Nanobody recognition of a DUF3006 protein

The target is a DUF3006 domain-containing protein from Anaerobacillus.

Target sequence: MLDIMKAVIDRFVDGELAVLLVGEEEKEYNVPIKDLPQGAKEGSIVNVTITDGTIVALQLLLEETNAQQNRMNEKLNQLKSRKRSNFKRN

Starting nanobody, numbered sequentially along the chain: QVQLVESGGGLVQAGGSLRLSCAASGFTFSGRIIAWYRQAPGKQRELVAAIDDRGDTAYADFVKGRFTISRGNAKNTVYLQMNSLSVEDTAVYYCATGGKRILSIGNAYWGQGTQVTVSS

This is the structural model for those sequences.
């Protein structure tokens, strides 16, 4: 069965493989780093095309990746503001 | 050596249909896919449809049932039947494969493309 599903690049291993968490069940798939689309990094969101349990195509979702990065940056800035506020209380 | 040759593009009125062909050679289809991509002026190439060695298919969301990817009886010819065309479908259409690699824009084998122009 041929499916297109969303995945996140979770981590790189031994400088050779990327571990992708695919779908809502976050099933792990290994992909050679050399086969990743240009610009892909840990945390990138990709579409994967899968047949018979094997990834056969990858497409970087730039808008979705950028949106996720912006949400993480905003959360980090909020945490920095709260830490500064607590520090000033002393 | 992997070679892909697209044909069947042309000028068509909105609401019309076209059938694209991709003649593929120099690769073993087992465990691999052939995909159609398209590229409109000023836009990045985008996946349209894919078919694997078992005949299973997948489509981008914007296709919305209008296109059908299929294989010919000769196995190394892949078709894209495009129905209900609109101006937004105007693009150069490419067939592609990753060969032994996972298919991505940066590592694909590409044909030269066939122009599809939809006029209103």
């Amino acid at each position: 069965m041929l499916d297109i599903m969303k995945a996140v690049i979770d981590r790189f291993v031994d400088g050779e493989l990327a571990v992708l968490l695919v779908g809502e069940e976050e099933k792990e798939y290994n992909v050679p780093i050399k086969d990743l689309p240009q610009g892909a990094k840990e945390g990138s969101i990709v579409n994967v095309t899968i047949t018979d349990g094997t990834i056969v195509a990858l497409q970087l979702l730039l808008e979705e990746t950028n949106a996720q990065q912006n949400r993480m940056n905003e959360k980090l800035n909020q945490l920095k503001s709260r830490k500064r506020s607590n520090f000033k209380r002393n | 050596q992997v070679q892909l040759v697209e044909s069947g593009g042309g000028l068509v009125q909105a609401g019309g249909s076209l059938r694209l062909s991709c003649a593929a050679s120099g690769f073993t289809f087992s465990g691999r896919i052939i995909a159609w991509y398209r590229q409109a002026p000023g836009k990045q190439r985008e996946l349209v449809a894919a078919i694997d060695d078992r005949g299973d298919t997948a489509y981008a969301d914007f296709v919305k049932g209008r296109f059908t990817i299929s294989r010919g009886n000769a196995k190394n010819t892949v078709y894209l039947q495009m129905n209900s065309l609109s101006v937004e479908d105007t693009a150069v259409y490419y067939c592609a494969t990753g060969g032994k690699r996972i298919l991505s824009i940066g590592n694909a084998y590409w044909g030269q493309g066939t122009q599809v122009t939809v006029s209103s």

All structures and effects on binding are computed predictions, not measurements.

1. The first candidate carries Ala58→Gly in the nanobody's CDR2. Predicted binding is essentially unchanged, and the starting sequence remains the working design. Removing the methyl group gives up most of the contact with target Leu2 and Ile4. Gains elsewhere may compensate, including a main-chain hydrogen bond between binder Thr57 and target Leu2.

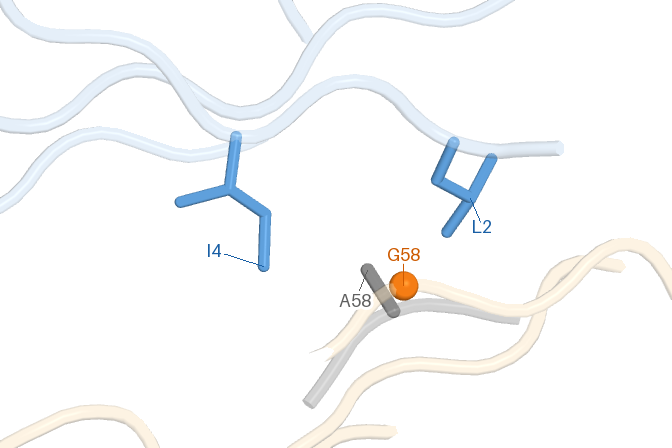
Ala58→Gly, with the old side chain in gray, the new residue in orange, and target Leu2 and Ile4 in blue. These views use one predicted model apiece and draw its polar contacts as dashes; only those that persist from model to model count as bonds in the text.

2. Ile51→Leu + Arg54→Val + Tyr59→Asn, all in CDR2, makes predicted binding much weaker. No reliable complex emerges. Valine cannot replace the salt bridge from Arg54 to target Asp52, a plausible cost, though the other two positions, which only graze the target in the working design, may contribute.

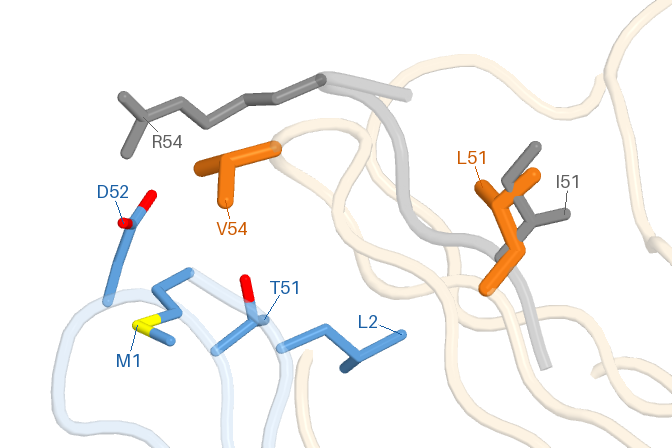
Arg54→Val + Ile51→Leu overlaid on the working design's pose, near target Leu2, Thr51 and Asp52.

3. In CDR3, Arg101→Gly + Ile102→Arg has a strongly negative predicted effect and leaves the binding geometry uncertain. Arg101 ordinarily pairs with target Asp35, while Ile102 lies against a largely nonpolar patch that includes target Val31 and Ile55 through Leu58. Losing the ion pair and pushing a charge into that patch could both be costly.

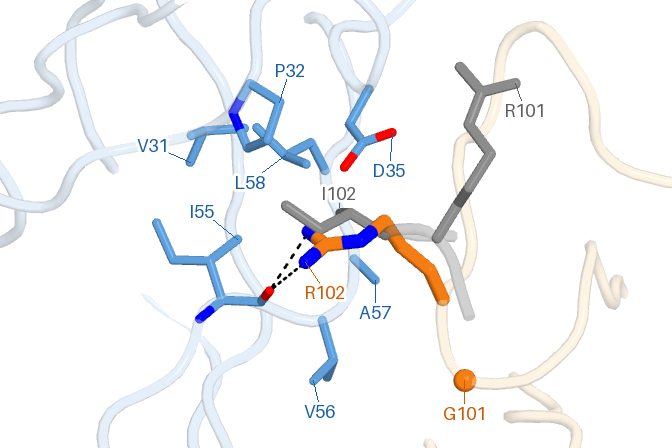
Arg101→Gly + Ile102→Arg beside target Val31, Asp35 and Ile55 through Leu58.

4. With Ser104→Thr in CDR3, predicted binding is stronger, and this candidate becomes the working design. Either side chain only brushes target Asp35 and Leu58, so local contacts do not explain the gain. Elsewhere, framework Gln44 acquires hydrogen bonds to the backbone of target Leu60 and Leu62, while binder Arg101 and Ile102 shed some contacts, suggesting a small shift in how the nanobody sits.

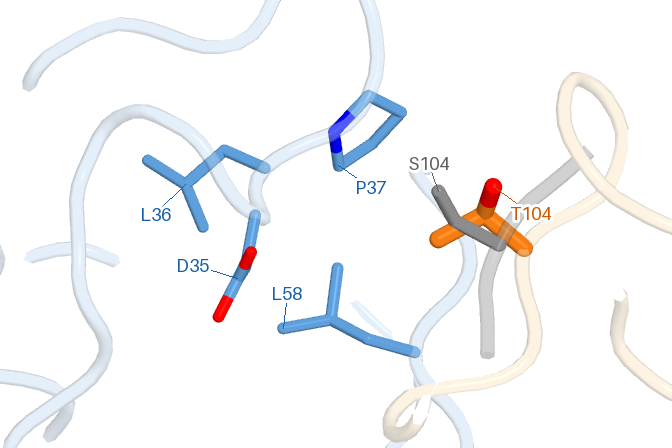
Ser104→Thr with target Asp35, Leu36, Pro37 and Leu58.

5. The CDR2 pair Asp56→Val + Ala58→Phe gives much weaker predicted binding. Val56 settles against target Met1 and Leu2, and Phe58 meets Leu2 and Ile4, but the contact with target Asp3 is lost, as is binder Gln44's hydrogen bond to target Leu62. The ring may be too bulky here, although its effect cannot be separated from the valine's.

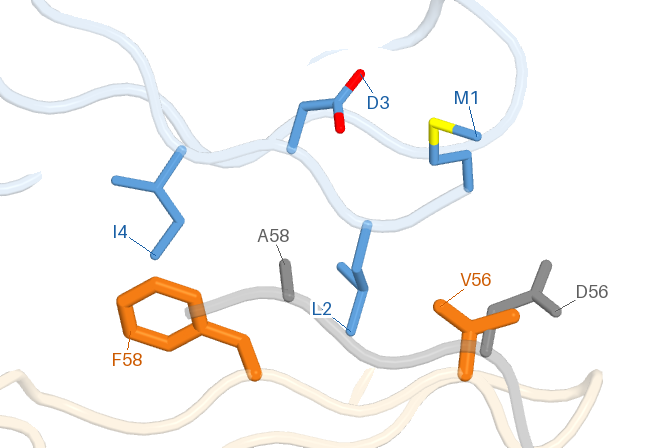
Asp56→Val + Ala58→Phe along target Met1 through Ile4.

6. Ala58→Leu is tried alone, and the predicted effect is strongly negative. Leucine retains alanine's contacts with target Leu2, Asp3 and Ile4 and also reaches Thr49. However, framework Leu47 comes away from target Ile4, and Gln44 loses its packing against target Leu62. A large side chain at this CDR2 position seems to gain contact at its neighbours' expense.

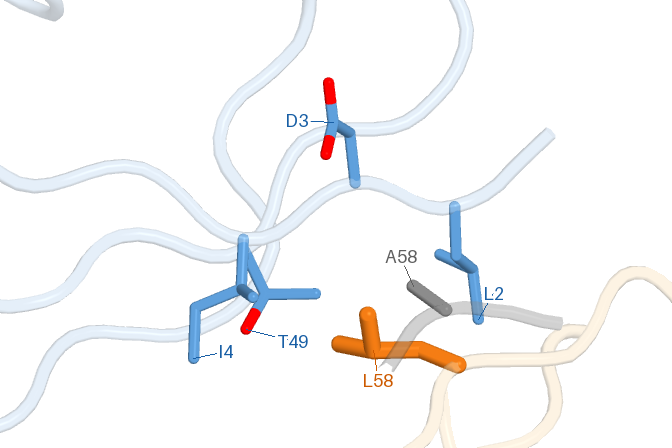
Ala58→Leu among target Leu2, Asp3, Ile4 and Thr49.

7. After Ile102→Ala in CDR3, predicted binding is far weaker. Isoleucine rests on target Ile55 and Ala57, whereas alanine meets only Val56. A methyl group probably covers too little of this hydrophobic surface.

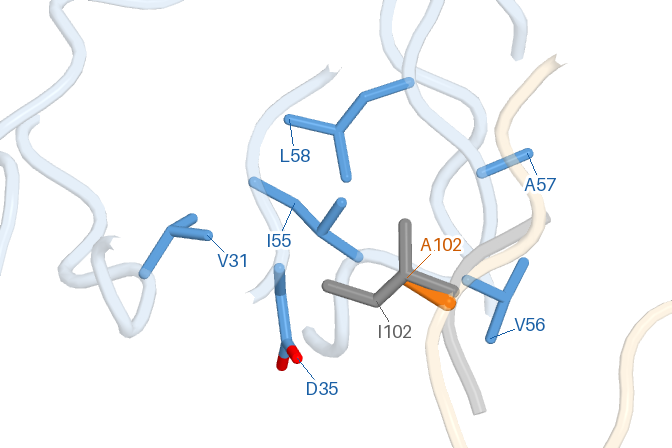
Ile102→Ala facing target Val31, Asp35 and Ile55 through Leu58.

8. Ala58→Gly + Gly99→Ser has a positive predicted effect, and both changes enter the working design. Gly58 again loosens contact with target Leu2 and Ile4 as binder Thr57 bonds to the Leu2 backbone, perhaps because the chains can approach more closely. CDR3 position 99 has no persistent target contact before or after. Since Gly58 alone is neutral in the starting sequence, neither change can take sole credit.

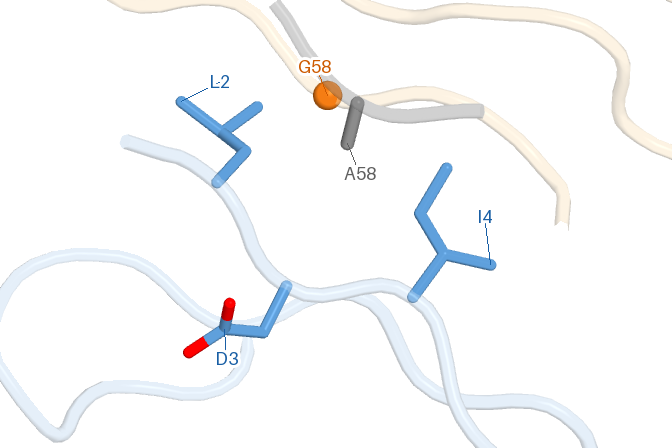
Ala58→Gly next to target Leu2, Asp3 and Ile4.

9. Combining Gly58→Lys + Ile102→Pro + Ile105→Met leaves predicted binding much weaker, with no dependable model of the complex. Lysine puts bulk back into CDR2. In CDR3, proline constrains the backbone and replaces a side chain lying on target Ile55 through Ala57, while methionine replaces one lying on target Gln59. Any of these could matter.

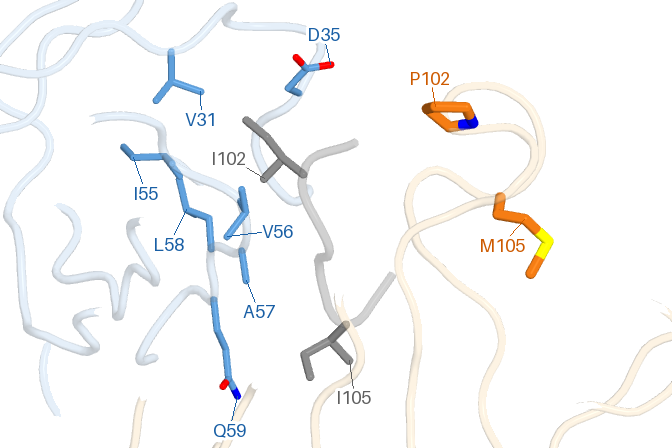
Ile102→Pro + Ile105→Met superimposed on the working design's pose, by target Ile55 through Gln59.

10. For Ile102→Tyr + Leu103→Val, the predicted effect is strongly negative. The nanobody can no longer be placed with confidence. In the working design this CDR3 pair covers the target strand around Ala57, and Leu103 forms main-chain hydrogen bonds with target Val56 and Leu58. Both replacements are largely hydrophobic, which suggests that shape also counts.

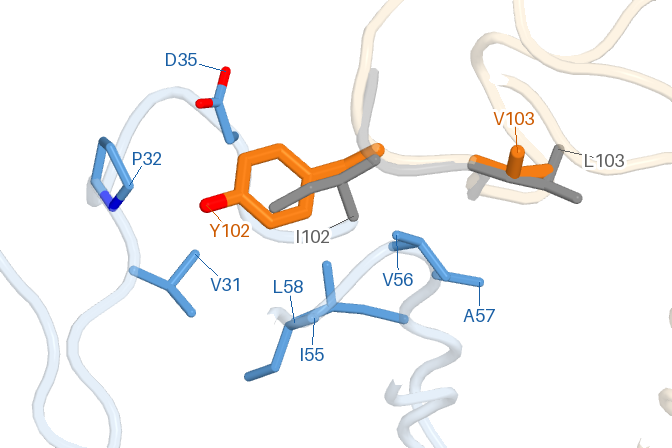
Ile102→Tyr + Leu103→Val with target Val31, Asp35 and Ile55 through Leu58.

11. Asp52→His + Thr57→Ile + Ile102→Glu yields far weaker predicted binding and no trustworthy pose. The CDR2 changes replace binder Asp52, which hydrogen-bonds to target Thr51, and Thr57, whose backbone pairs with target Leu2. Burying a glutamate on the nonpolar patch beneath CDR3 is a likely penalty, though it is not tested separately.

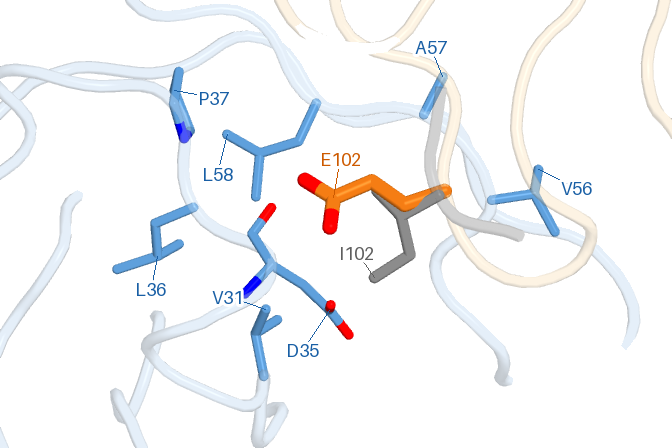
Ile102→Glu mapped onto the working design's pose, near target Val31, Asp35 and Val56 through Leu58.

12. Gly106→Asp in CDR3 has a roughly neutral predicted effect and is not kept. Where glycine has no lasting contact, aspartate touches target Pro37 and hydrogen-bonds to the backbone of Gln38, and binder Thr104 also reaches Pro37. These additions may only repay the cost of drawing water away from a carboxylate.

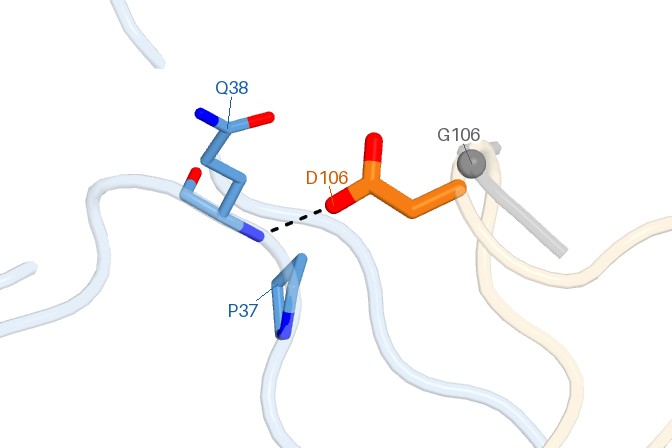
Gly106→Asp beside target Pro37 and Gln38.

13. Ile33→Leu + Tyr59→Ile + Gly98→Ser alters each CDR, and predicted binding is stronger. All three changes are carried forward. Position 33 still rests on target Val56, position 59 still skims target Ile4, and position 98 has no steady partner. Binder Arg101 gains a salt bridge to target Asp35 and Asp56 packs against target Leu2, while binder Asp52 loses its bond to target Thr51. The benefit may be indirect and cannot be assigned to one change.

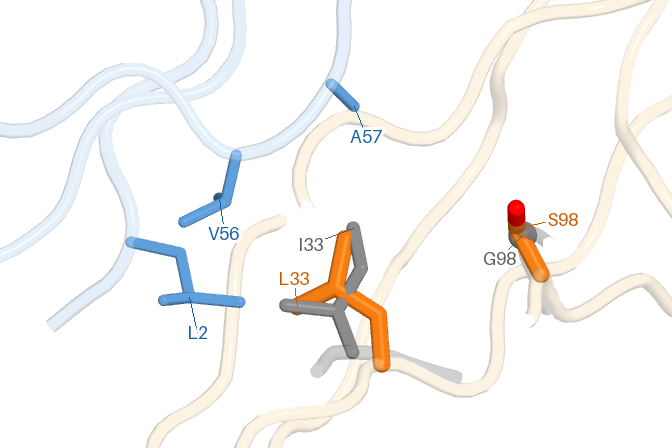
Ile33→Leu + Gly98→Ser with target Leu2, Val56 and Ala57.

14. The predicted effect of Leu103→Tyr in CDR3 is strongly negative. Tyrosine preserves the main-chain bonds to target Val56 and Leu58 and the contact with Ala57, but binder Ile102 loses its hold on Val56. The larger ring may disturb the fit of the loop.

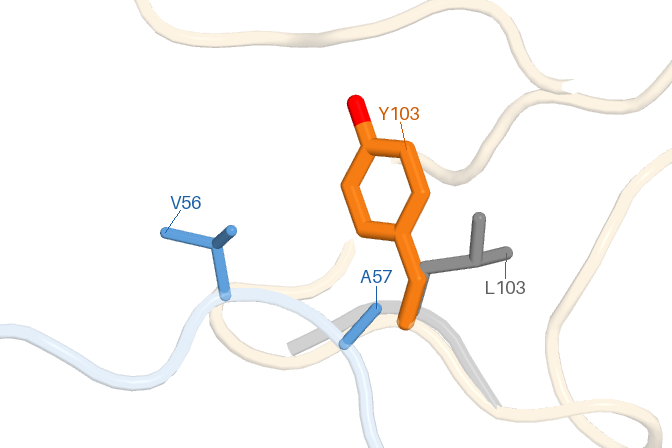
Leu103→Tyr against target Val56 and Ala57.

15. With Arg54→Lys + Thr57→Trp + Leu103→Val, predicted binding is much weaker. In CDR2, lysine keeps the salt bridge to target Asp52 but lacks arginine's hydrogen bond to target Thr51. Tryptophan adds contact with target Met1, whose backbone bond to binder Asp56 disappears. Valine keeps leucine's partners in CDR3. The lost hydrogen bonds may contribute, but no single cause is isolated.

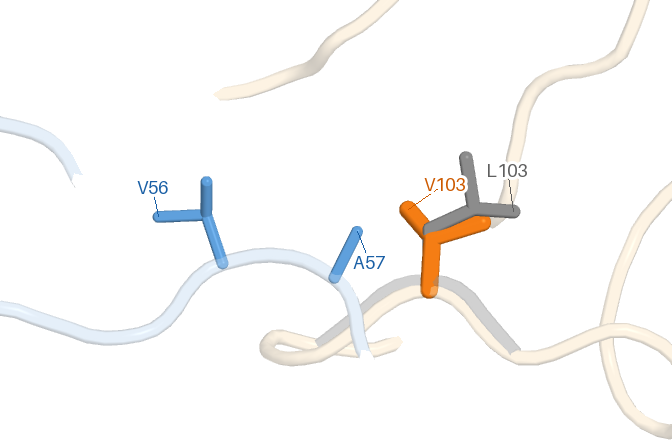
Leu103→Val alongside target Val56 and Ala57.

16. Leu103→Asn makes predicted binding weaker. The backbone bonds to target Val56 and Leu58 and the packing against Ala57 all persist, so the contacts offer no explanation. A polar amide may suit this nonpolar spot less well than the similarly sized leucine.

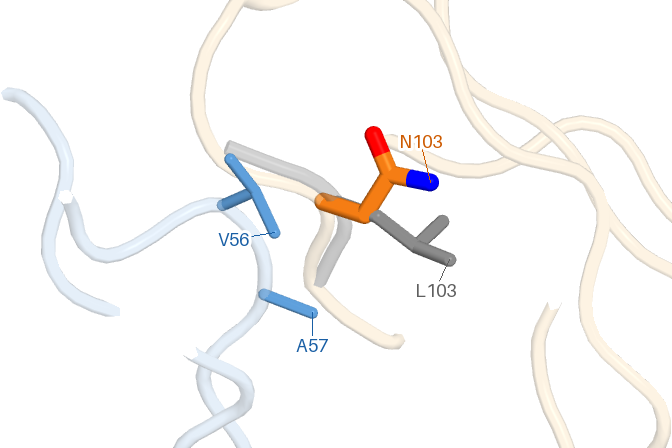
Leu103→Asn near target Val56 and Ala57.

17. The candidate Ile51→Val + Ile59→Tyr + Ile102→Asn shows a strongly negative predicted effect, and its placement is unresolved. The two CDR2 isoleucines have only glancing contacts in the working design, whereas Ile102 spans target Ile55 through Leu58. That makes the polar replacement in CDR3 the likeliest cause, though an unproven one.

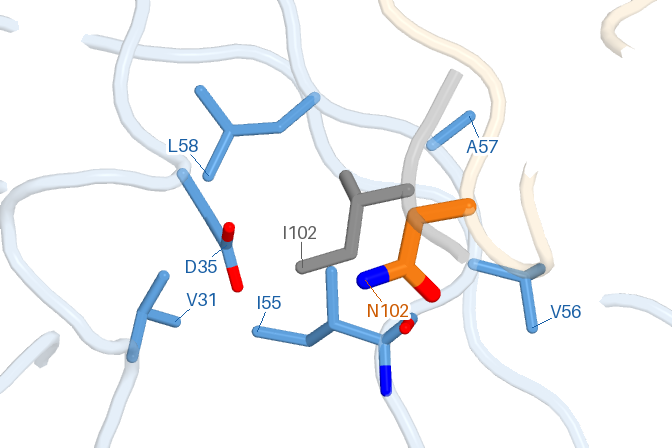
Ile102→Asn overlaid on the working design's pose, with target Val31, Asp35 and Ile55 through Leu58.

18. Following Leu103→Gly, predicted binding is far weaker, and no convincing complex forms. Glycine could in principle make the same backbone bonds to target Val56 and Leu58. It offers no side chain to target Ala57, however, and may leave CDR3 too flexible to pair with the strand.

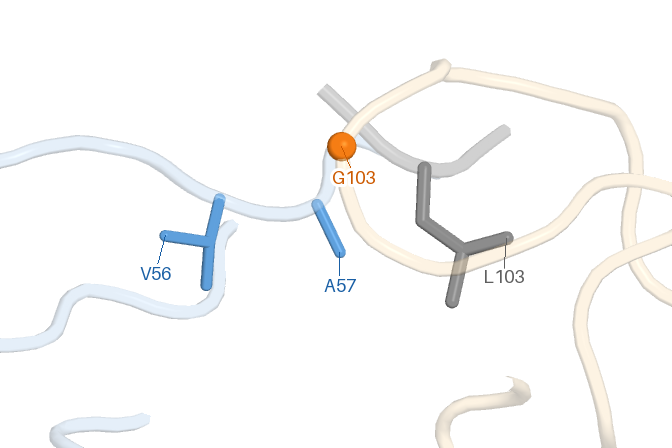
Leu103→Gly by target Val56 and Ala57.

19. Leu33→Ile + Arg101→Gly has a negative predicted effect. CDR1 keeps its contact with target Val56, but CDR3 loses the salt bridge to target Asp35, and binder Asp56 loses its bond to target Met1 and its packing on Leu2. The missing ion pair is a reasonable explanation, although the reversion at position 33 may share in the loss.

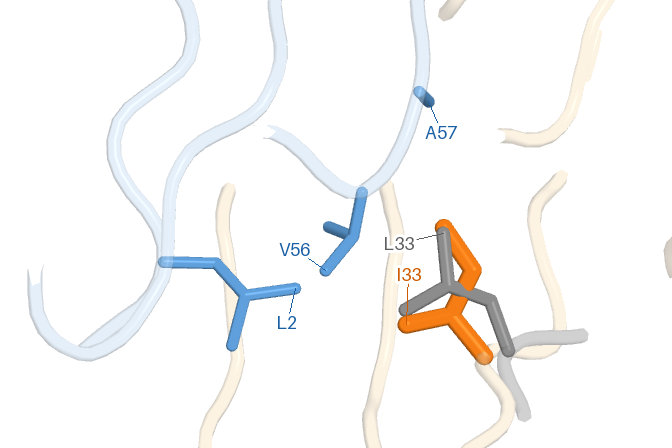
Leu33→Ile with target Leu2, Val56 and Ala57.

The best design overall is candidate 13, which carries Ile33→Leu + Ala58→Gly + Tyr59→Ile + Gly98→Ser + Gly99→Ser + Ser104→Thr. Its predicted binding is much stronger than that of the starting nanobody, and its interface is modelled with confidence.

Final sequence: QVQLVESGGGLVQAGGSLRLSCAASGFTFSGRLIAWYRQAPGKQRELVAAIDDRGDTGIADFVKGRFTISRGNAKNTVYLQMNSLSVEDTAVYYCATSSKRILTIGNAYWGQGTQVTVSS

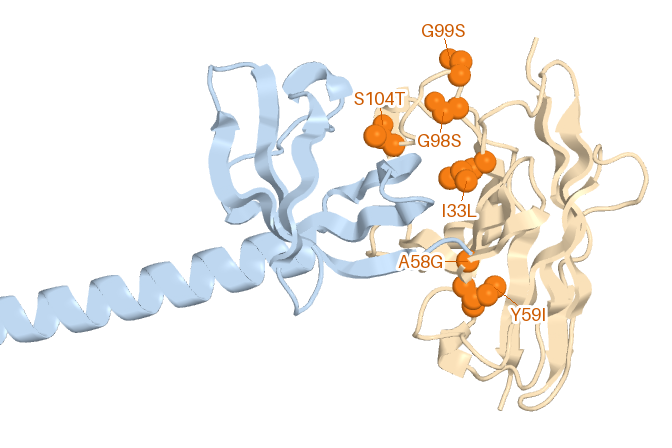
The whole final complex, with the target in pale blue, the nanobody in pale orange and side chains that differ from the start as orange spheres.

The predictions favor a binder that lays CDR3 along the target strand from Ile55 to Gln59. Binder Ile102 covers the nonpolar surface, and Leu103 pairs with the backbone while resting on target Ala57. Binder Leu33 and Ile105 add packing against target Val56 and Gln59, respectively. Positions 102 and 103 appear to need sizeable aliphatic side chains: alanine at 102, or glycine, asparagine or tyrosine at 103, is enough to weaken predicted binding.

Around this core, the favored design keeps Arg101 opposite target Asp35 and Arg54 opposite target Thr51 and Asp52, although neither arginine is tested alone. Binder Asp56 and Thr57 hold the backbone of target Met1 and Leu2, and position 58 is best kept as small as glycine or alanine. The framework also takes part, with Leu47 on target Ile4, Arg45 bonded to target Gln59, and Gln44 bonded to target Leu60 and Leu62.

The predictions argue against bulk at position 58 and, on the evidence of combined changes, against polar or charged residues at 102 or removal of either arginine. Extra contacts alone do not ensure stronger predicted binding. The predicted gains come from changes at the margins of the interface that leave its aliphatic core and charged partners in place.